Editing a nanobody against a DUF5339 domain-containing protein

The target is a DUF5339 domain-containing protein from Morganellaceae, possibly a single domain of it: MKRLLLAFCLTPVLAMAENAPLNISELANDYCEITGQTLSEAYSTNKTNSELTQATIAKLKSENVDLKQLETLESDLRQNLATAIDAIRSNKSNFANEADFQKSLNDSISACKLQTELLLNKS

The starting binder is a nanobody, numbered sequentially along its chain like the target: DVQLVESGGGLVQPGGSLRLSCAASESISSSTPLAWYRQGPGEQRELVAVILGDGNTIYADSVKGRFTISRDNAKNMVYLLMSNLRPEDTAVYYCNRGRDQPWGQGTQVTVSS

A model of the two together, with the target as the first chain:
Amino acid sequence: MKRLLLAFCLTPVLAMAENAPLNISELANDYCEITGQTLSEAYSTNKTNSELTQATIAKLKSENVDLKQLETLESDLRQNLATAIDAIRSNKSNFANEADFQKSLNDSISACKLQTELLLNKS
Amino acid sequence: DVQLVESGGGLVQPGGSLRLSCAASESISSSTPLAWYRQGPGEQRELVAVILGDGNTIYADSVKGRFTISRDNAKNMVYLLMSNLRPEDTAVYYCNRGRDQPWGQGTQVTVSS
Repeated sequence: MKRLLLAFCLTPVLAMAENAPLNISELANDYCEITGQTLSEAYSTNKTNSELTQATIAKLKSENVDLKQLETLESDLRQNLATAIDAIRSNKSNFANEADFQKSLNDSISACKLQTELLLNKS
Repeated sequence: DVQLVESGGGLVQPGGSLRLSCAASESISSSTPLAWYRQGPGEQRELVAVILGDGNTIYADSVKGRFTISRDNAKNMVYLLMSNLRPEDTAVYYCNRGRDQPWGQGTQVTVSS
């Protein structure tokens, strides 16, 4: 369960963005909070996978979260979000209630931020 | 919100060791990721070590092989064992859980000959 939630937060493994000066903590925070909100809505609403994914991409753009700095293709992000949304919905019964889900989601968001920040720091 | 209180810092010679402690004001779930950060003089705060809910650890390249993060969930404690310390490790060290919450006072580590 926890591994499935964390999958949506992974950045591409290969690239070494050695020359990208940026506020990596803010970038990681915004990315992980915005994508985390998508998963919260996957649990709590009946919005379609497409509606949630499109809204997430729009929110990332409006908050100036640059996927190139995260070394993430938009197409890969869309696929990862779709997979994570489906996993949440298929495994809803693994959570006792919404509070239990939110606690697990908050831990996943924290892990996303910490992992993303460390990966970007190699830049 | 959980308060995290750092301790165990001090003055140490290069090559020395210190163990930092971080006490949580209330129980933190074993699944919650925990981290150590540091901030040197005139520097931005940087992440140095992470321990995930499954026990996996991740380190910044600058401390890999020298620092070890661990946790004791029964005692609500997080530790950072620092070995082979260098002058560039001089900083205020903070623990946090990677969420929006107030930073503690930190604990000063000074590595000087």

All structures and outcomes here are computed predictions, not measurements.

The first variant carries Leu52Ile in the binder's CDR2, and predicted binding goes down. In the parent, here the starting design, Leu52 rests against target Ala111. With isoleucine, the binder cannot be placed reliably on the target. The two side chains are equal in size and similarly hydrophobic, so shape probably matters here. The parent is retained.

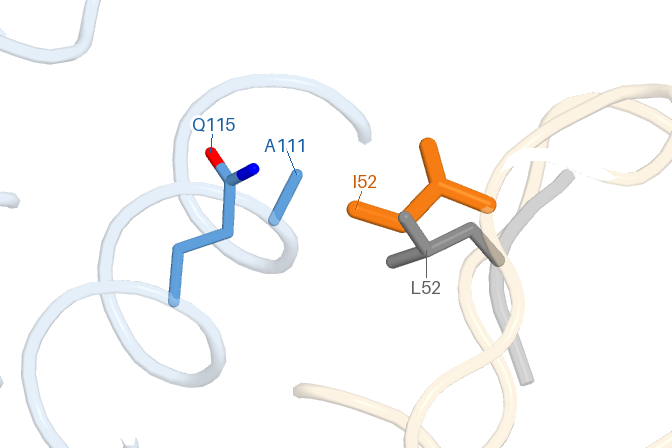
Leu52Ile beside target Ala111 and Gln115, with the old side chain gray, the new one orange and target residues blue. Only one of the repeated predictions is pictured each time, with dashes for its possible hydrogen bonds; some don't hold up in repeat predictions, and the text doesn't count them.

In the modelled complex, Ser31Ala in CDR1 is an affinity-neutral edit. Ser31 forms a hydrogen bond with target Asp107, whereas alanine, lacking the hydroxyl, touches target Arg3. Binder Lys64 also ceases to lie near the like charge of target Lys122. Either the hydrogen bond is worth little or these changes offset its loss. The edit is not kept.

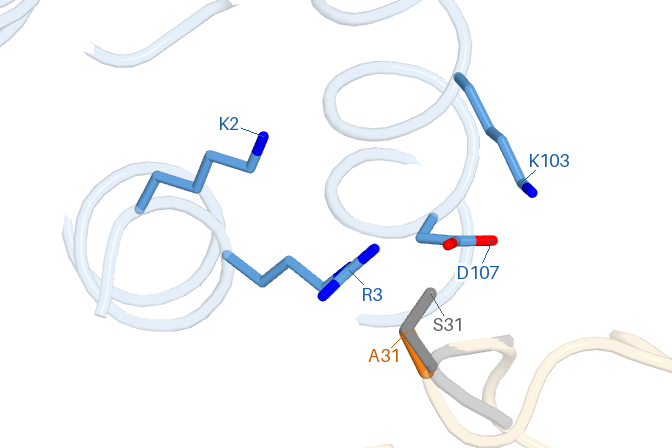
Ser31Ala with target Lys2, Arg3, Lys103 and Asp107.

According to the prediction, Thr32Val in CDR1 makes the binder much worse at holding the target. Thr32 also hydrogen-bonds to target Asp107, and the variant yields no dependable complex. Valine has almost the shape of threonine but puts a methyl group in place of the hydroxyl, which suggests that the hydroxyl is what counts. The parent stands.

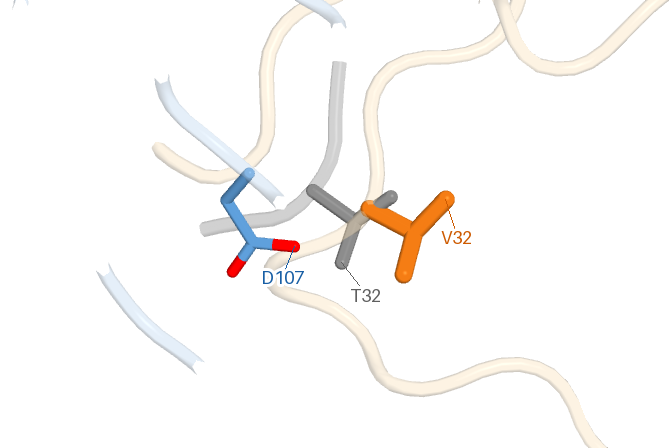
Thr32Val with target Asp107.

With Thr32Ile, predicted binding falls sharply. The hydrogen bond to target Asp107 is again impossible, and the binder's position becomes uncertain. Extra hydrocarbon seems no substitute for a polar partner beside a carboxylate, and Thr32 stays.

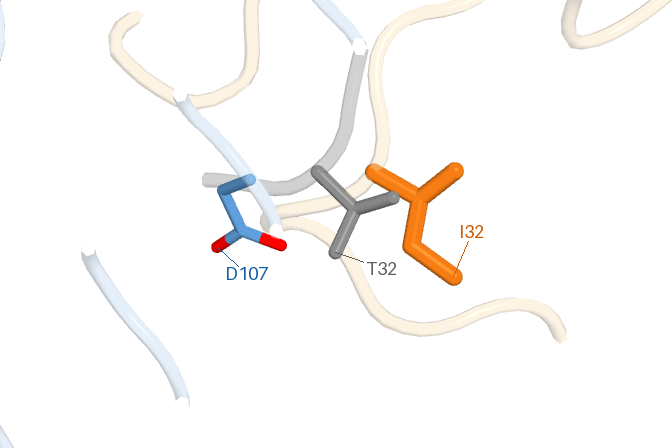
Thr32Ile with target Asp107.

For the binder in complex with the target, Pro33Ser in CDR1 is computed to reduce affinity greatly. Pro33 lies against Asp107, Ser110 and Ala111 on a target helix, while the serine variant finds no convincing placement. Proline offers a compact nonpolar ring and restricts the backbone, and either property may be missed. The edit is discarded.

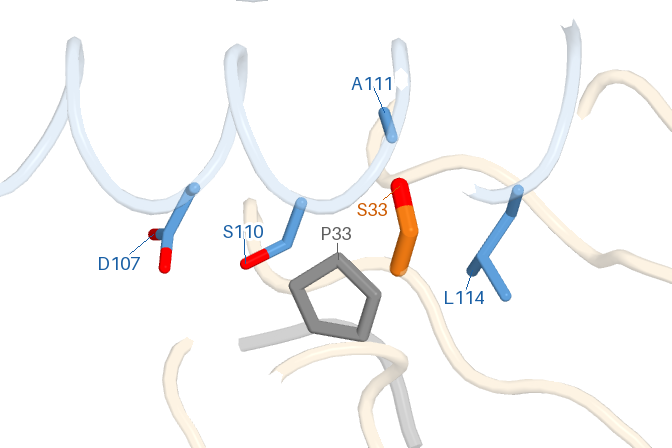
Pro33Ser with target Asp107, Ser110, Ala111 and Leu114.

The prediction for Ser31Arg is a binder far less able to hold the target. Arginine might in principle replace the serine's hydrogen bond to target Asp107 with a salt bridge, but no reliable complex emerges. Since alanine is tolerated, the length or charge of arginine is a likelier cause than the missing hydroxyl. The parent is unchanged.

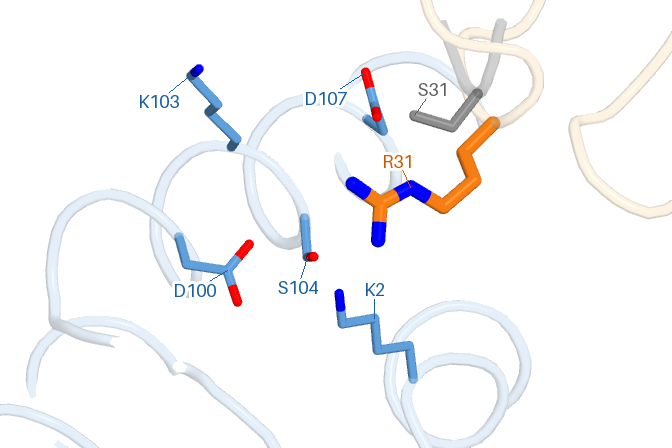
Ser31Arg with target Lys2, Asp100, Lys103, Ser104 and Asp107.

For Leu52Phe, expected binding drops steeply. The leucine that meets target Ala111 gives way to a broad, rigid ring, and the bound arrangement is no longer well defined. As with isoleucine, being hydrophobic appears insufficient without the matching shape. Leu52 remains.

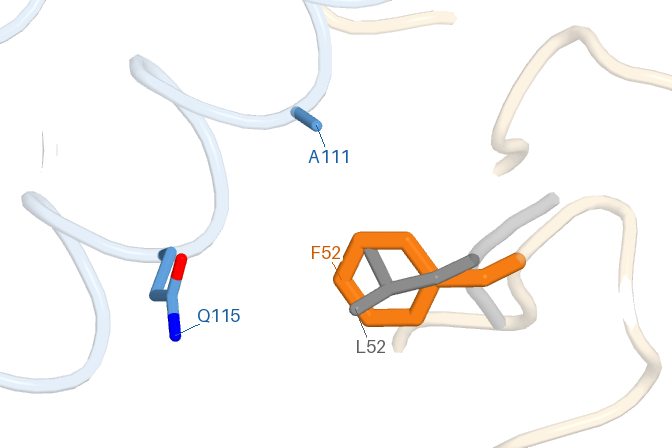
Leu52Phe with target Ala111 and Gln115.

Leu52Tyr is likewise modelled as a strongly affinity-reducing edit. Tyrosine adds a hydroxyl capable of hydrogen bonding, yet nothing trustworthy replaces the leucine's contact with target Ala111. The ring probably poses the same problem of fit, and the variant is set aside.

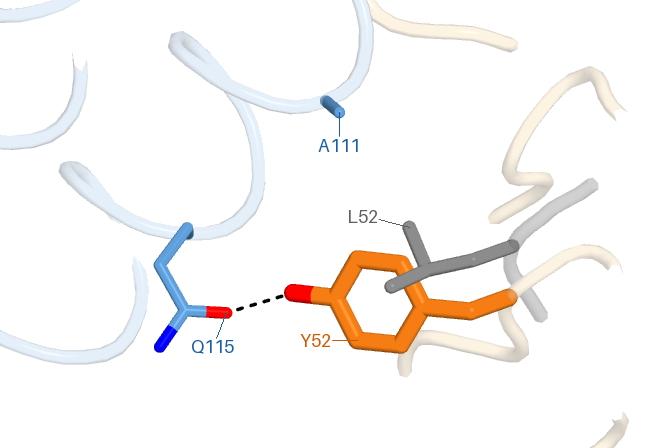
Leu52Tyr with target Ala111 and Gln115.

According to the prediction, Ile58Leu in CDR2 makes the binder better at holding the target. Both residues sit against target Gln115 and Leu118, and the only addition is a contact between binder Ser31 and target Arg3. Moving the branch one carbon outward may let the side chain settle more comfortably on the helix, although the contacts do not establish this. The variant becomes the parent.

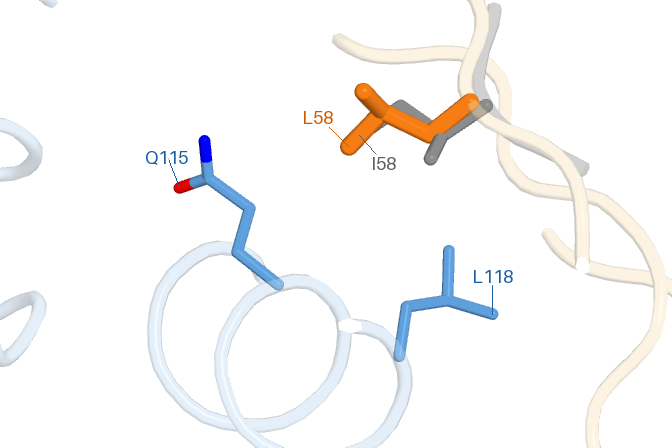
Ile58Leu with target Gln115 and Leu118.

With Pro33Phe, predicted binding goes down by a large margin. Proline's close fit against target Asp107, Ser110 and Ala111 gives way to an uncertain placement. Phenylalanine is nonpolar, but it is much larger and lacks proline's backbone restraint, so it plausibly disturbs both fit and loop shape. The parent is kept.

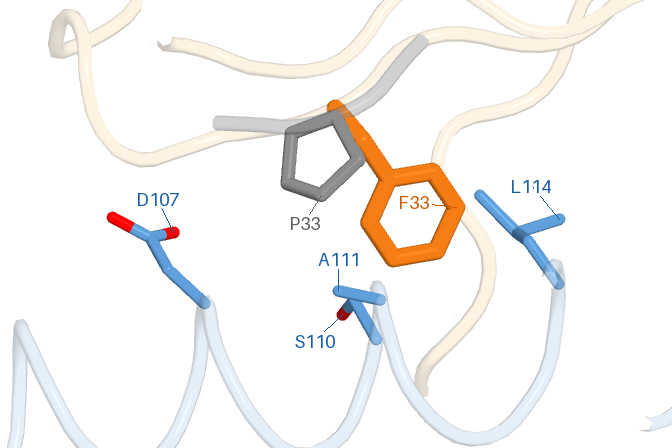
Pro33Phe, laid onto the earlier design's pose, with target Asp107, Ser110, Ala111 and Leu114.

In the computed complex, Pro33Tyr lowers affinity severely. The variant has no dependable binding geometry to replace proline's contacts with target Asp107, Ser110 and Ala111. Small and large replacements now give the same result, pointing to something particular to proline, which is retained.

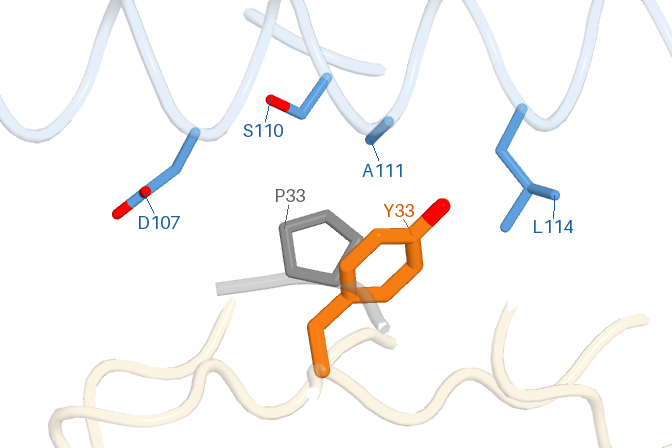
Pro33Tyr with target Asp107, Ser110, Ala111 and Leu114.

Asp54Tyr in CDR2 is predicted to leave the binder worse at holding the target. Asp54 has no consistent target contact. Tyrosine only grazes target Arg3, while binder Ser31 loses its contact with that residue. The ring thus gains little, and removing a negative charge near an arginine may carry a cost. Asp54 stays.

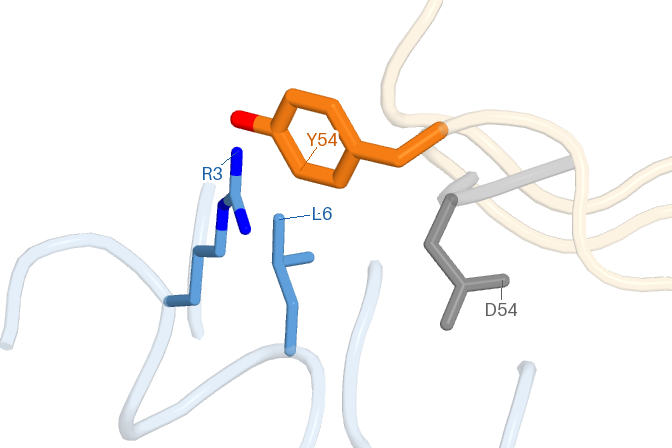
Asp54Tyr with target Arg3 and Leu6.

For Leu34Met in CDR1, predicted binding goes up. Neither leucine nor methionine makes steady contact with the target. Elsewhere, binder Arg99 in CDR3 comes to rest against target Ile109, and binder Ser31 leaves target Arg3. The effect is presumably indirect, with the more flexible methionine perhaps adjusting how the loops sit. This variant, which also carries Leu58, is the new parent.

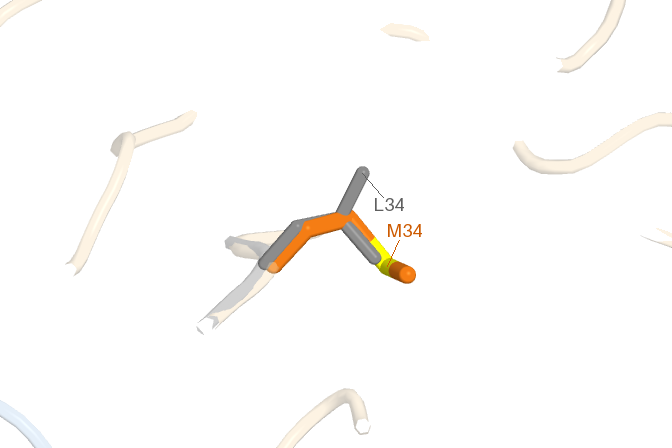
Leu34Met, with no target residue close enough to be drawn.

For the modelled complex, Leu52Trp is an edit that greatly reduces affinity. In the current parent, Leu52 touches both Ala111 and Gln115 of the target, but with tryptophan the binder has no reliable placement. The largest aromatic side chain reinforces the inference that this site suits leucine's particular shape. The edit is dropped.

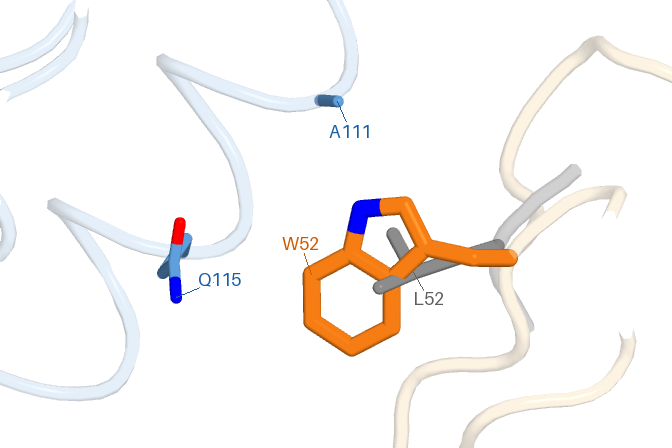
Leu52Trp with target Ala111 and Gln115.

Ser31Arg, now made in the parent carrying Met34 and Leu58, is predicted to weaken the binder's hold. Here Ser31 hydrogen-bonds to target Lys103 and Asp107. Arginine gives up these bonds and lies against target Lys2, bringing positive charges together. The loss is smaller than in the starting design, but both results suggest that a long cationic side chain is unwelcome. Ser31 is kept.

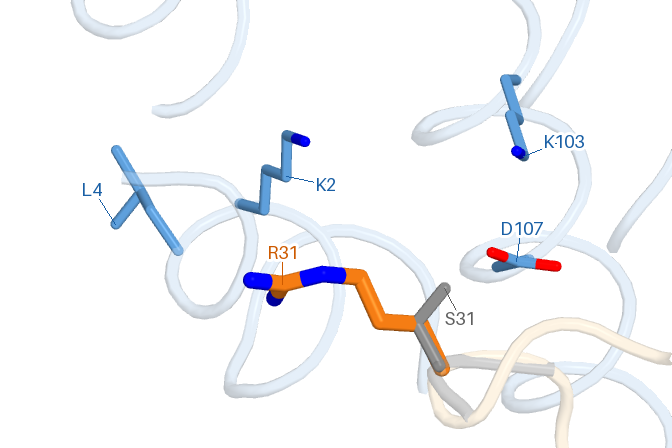
Ser31Arg with target Lys2, Leu4, Lys103 and Asp107.

With Pro33Ile, computed binding declines sharply. Proline's contacts with target Asp107, Ser110 and Ala111 again give way to a poorly defined complex. Even an aliphatic replacement does not serve, consistent with a need for the ring's shape or its restraint on the backbone. The parent stands.

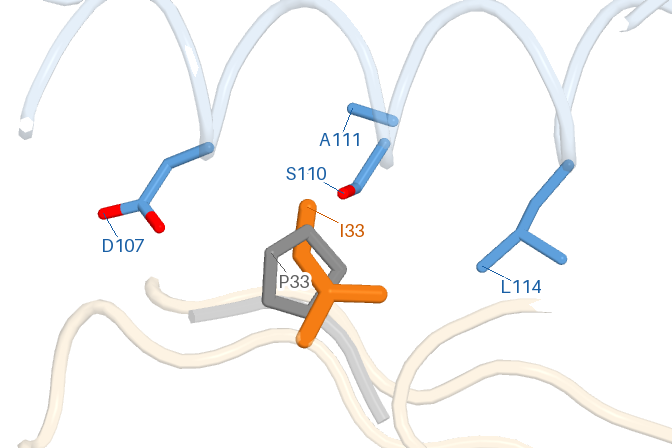
Pro33Ile with target Asp107, Ser110, Ala111 and Leu114.

In complex with the target, the Thr32Lys variant is expected to have much lower affinity. Although opposite in charge to target Asp107, lysine abandons the threonine's bond to it and hydrogen-bonds to target Ser110. Binder Pro33 loses Asp107 and gains Leu114, while binder Arg99 loses a salt bridge with target Glu33 and a hydrogen bond to target Asn106. Taken with valine and isoleucine, this suggests that the position needs a hydrogen-bond donor of short reach. Thr32 remains.

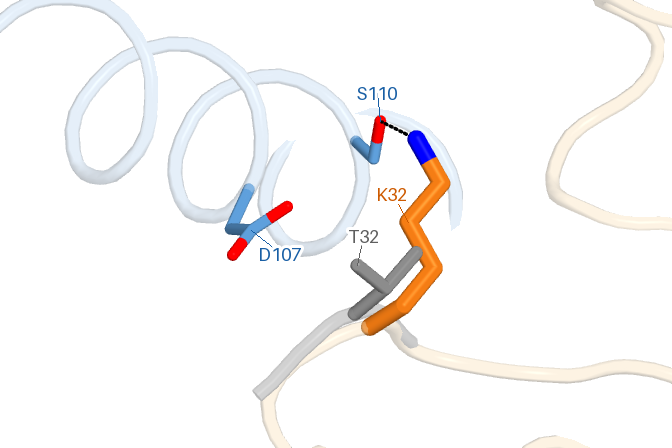
Thr32Lys with target Asp107 and Ser110.

According to the prediction, Gly98Asp in CDR3 makes the binder far better at holding the target. Glycine only brushes target Lys113 and Leu114. Aspartate hydrogen-bonds to target Ser110 and lies against both it and Lys113, whose positive charge should suit a carboxylate. Binder Thr32 now also presses against Asp107, Pro33 reaches Leu114, and Arg97 hydrogen-bonds to the backbone of target Asn106. Binder Arg99 gives up its contacts with target Glu33, Asn106 and Ile109. The gain probably reflects both the new side chain and a resettling of the loop, and the edit is carried forward.

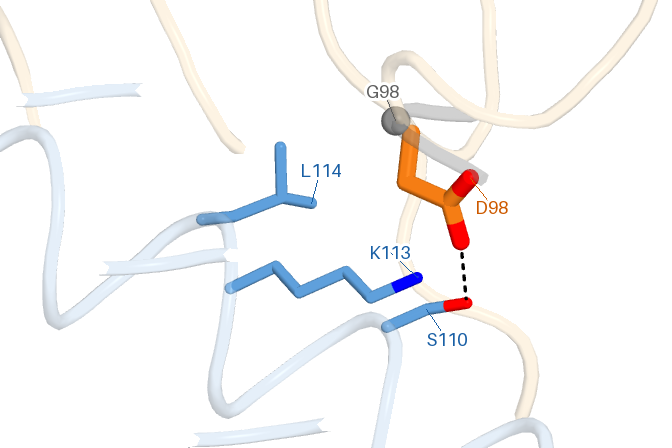
Gly98Asp with target Ser110, Lys113 and Leu114.

The best design overall combines Leu34Met, Ile58Leu and Gly98Asp. It is predicted to bind far better than the starting nanobody, with a confidently modelled interface.

Its sequence is: DVQLVESGGGLVQPGGSLRLSCAASESISSSTPMAWYRQGPGEQRELVAVILGDGNTLYADSVKGRFTISRDNAKNMVYLLMSNLRPEDTAVYYCNRDRDQPWGQGTQVTVSS

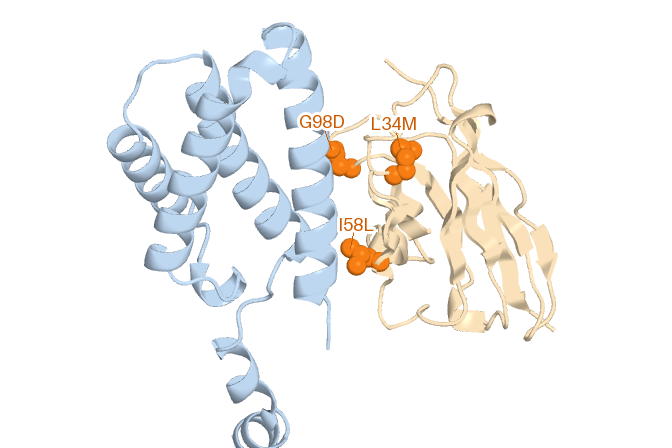
The final complex, with the target pale blue, the binder pale orange and side chains that differ from the start shown as orange spheres.

The predictions favor a binder that follows the target's helical surface from Asn106 to Leu118. At the polar end, target Asp107 is met by the hydroxyls of binder Ser31 and Thr32. Threonine appears essential at position 32, while position 31 accepts alanine as well as serine. Binder Pro33 spans target Asp107, Ser110, Ala111 and Leu114, and is preferred to every replacement tried.

Further along, the favored side chains are nonpolar and modest in size. Binder Leu52 covers target Ala111 and Gln115, and Leu58 covers Gln115 and Leu118, with leucine preferred to isoleucine at both positions. Binder Ala35, Leu47 and Val50 complete the cover over target Leu114 and Leu118, although their roles are untested by edits. Methionine is favored at binder position 34, away from direct contact.

In CDR3, the predictions favor aspartate at position 98, beside target Ser110 and Lys113. Its unedited neighbors supply complementary charges: binder Arg97 pairs with target Asp107, Arg99 with Glu117, and Asp100 with Lys113. Like charges remain close between binder Asp100 and target Glu33, and between binder Lys64 and target Lys122, at an unknown cost. The predictions argue against aromatic rings at binder positions 33, 52 and 54, long positive side chains at 31 and 32, and any loss of the Thr32 hydroxyl or the Pro33 ring.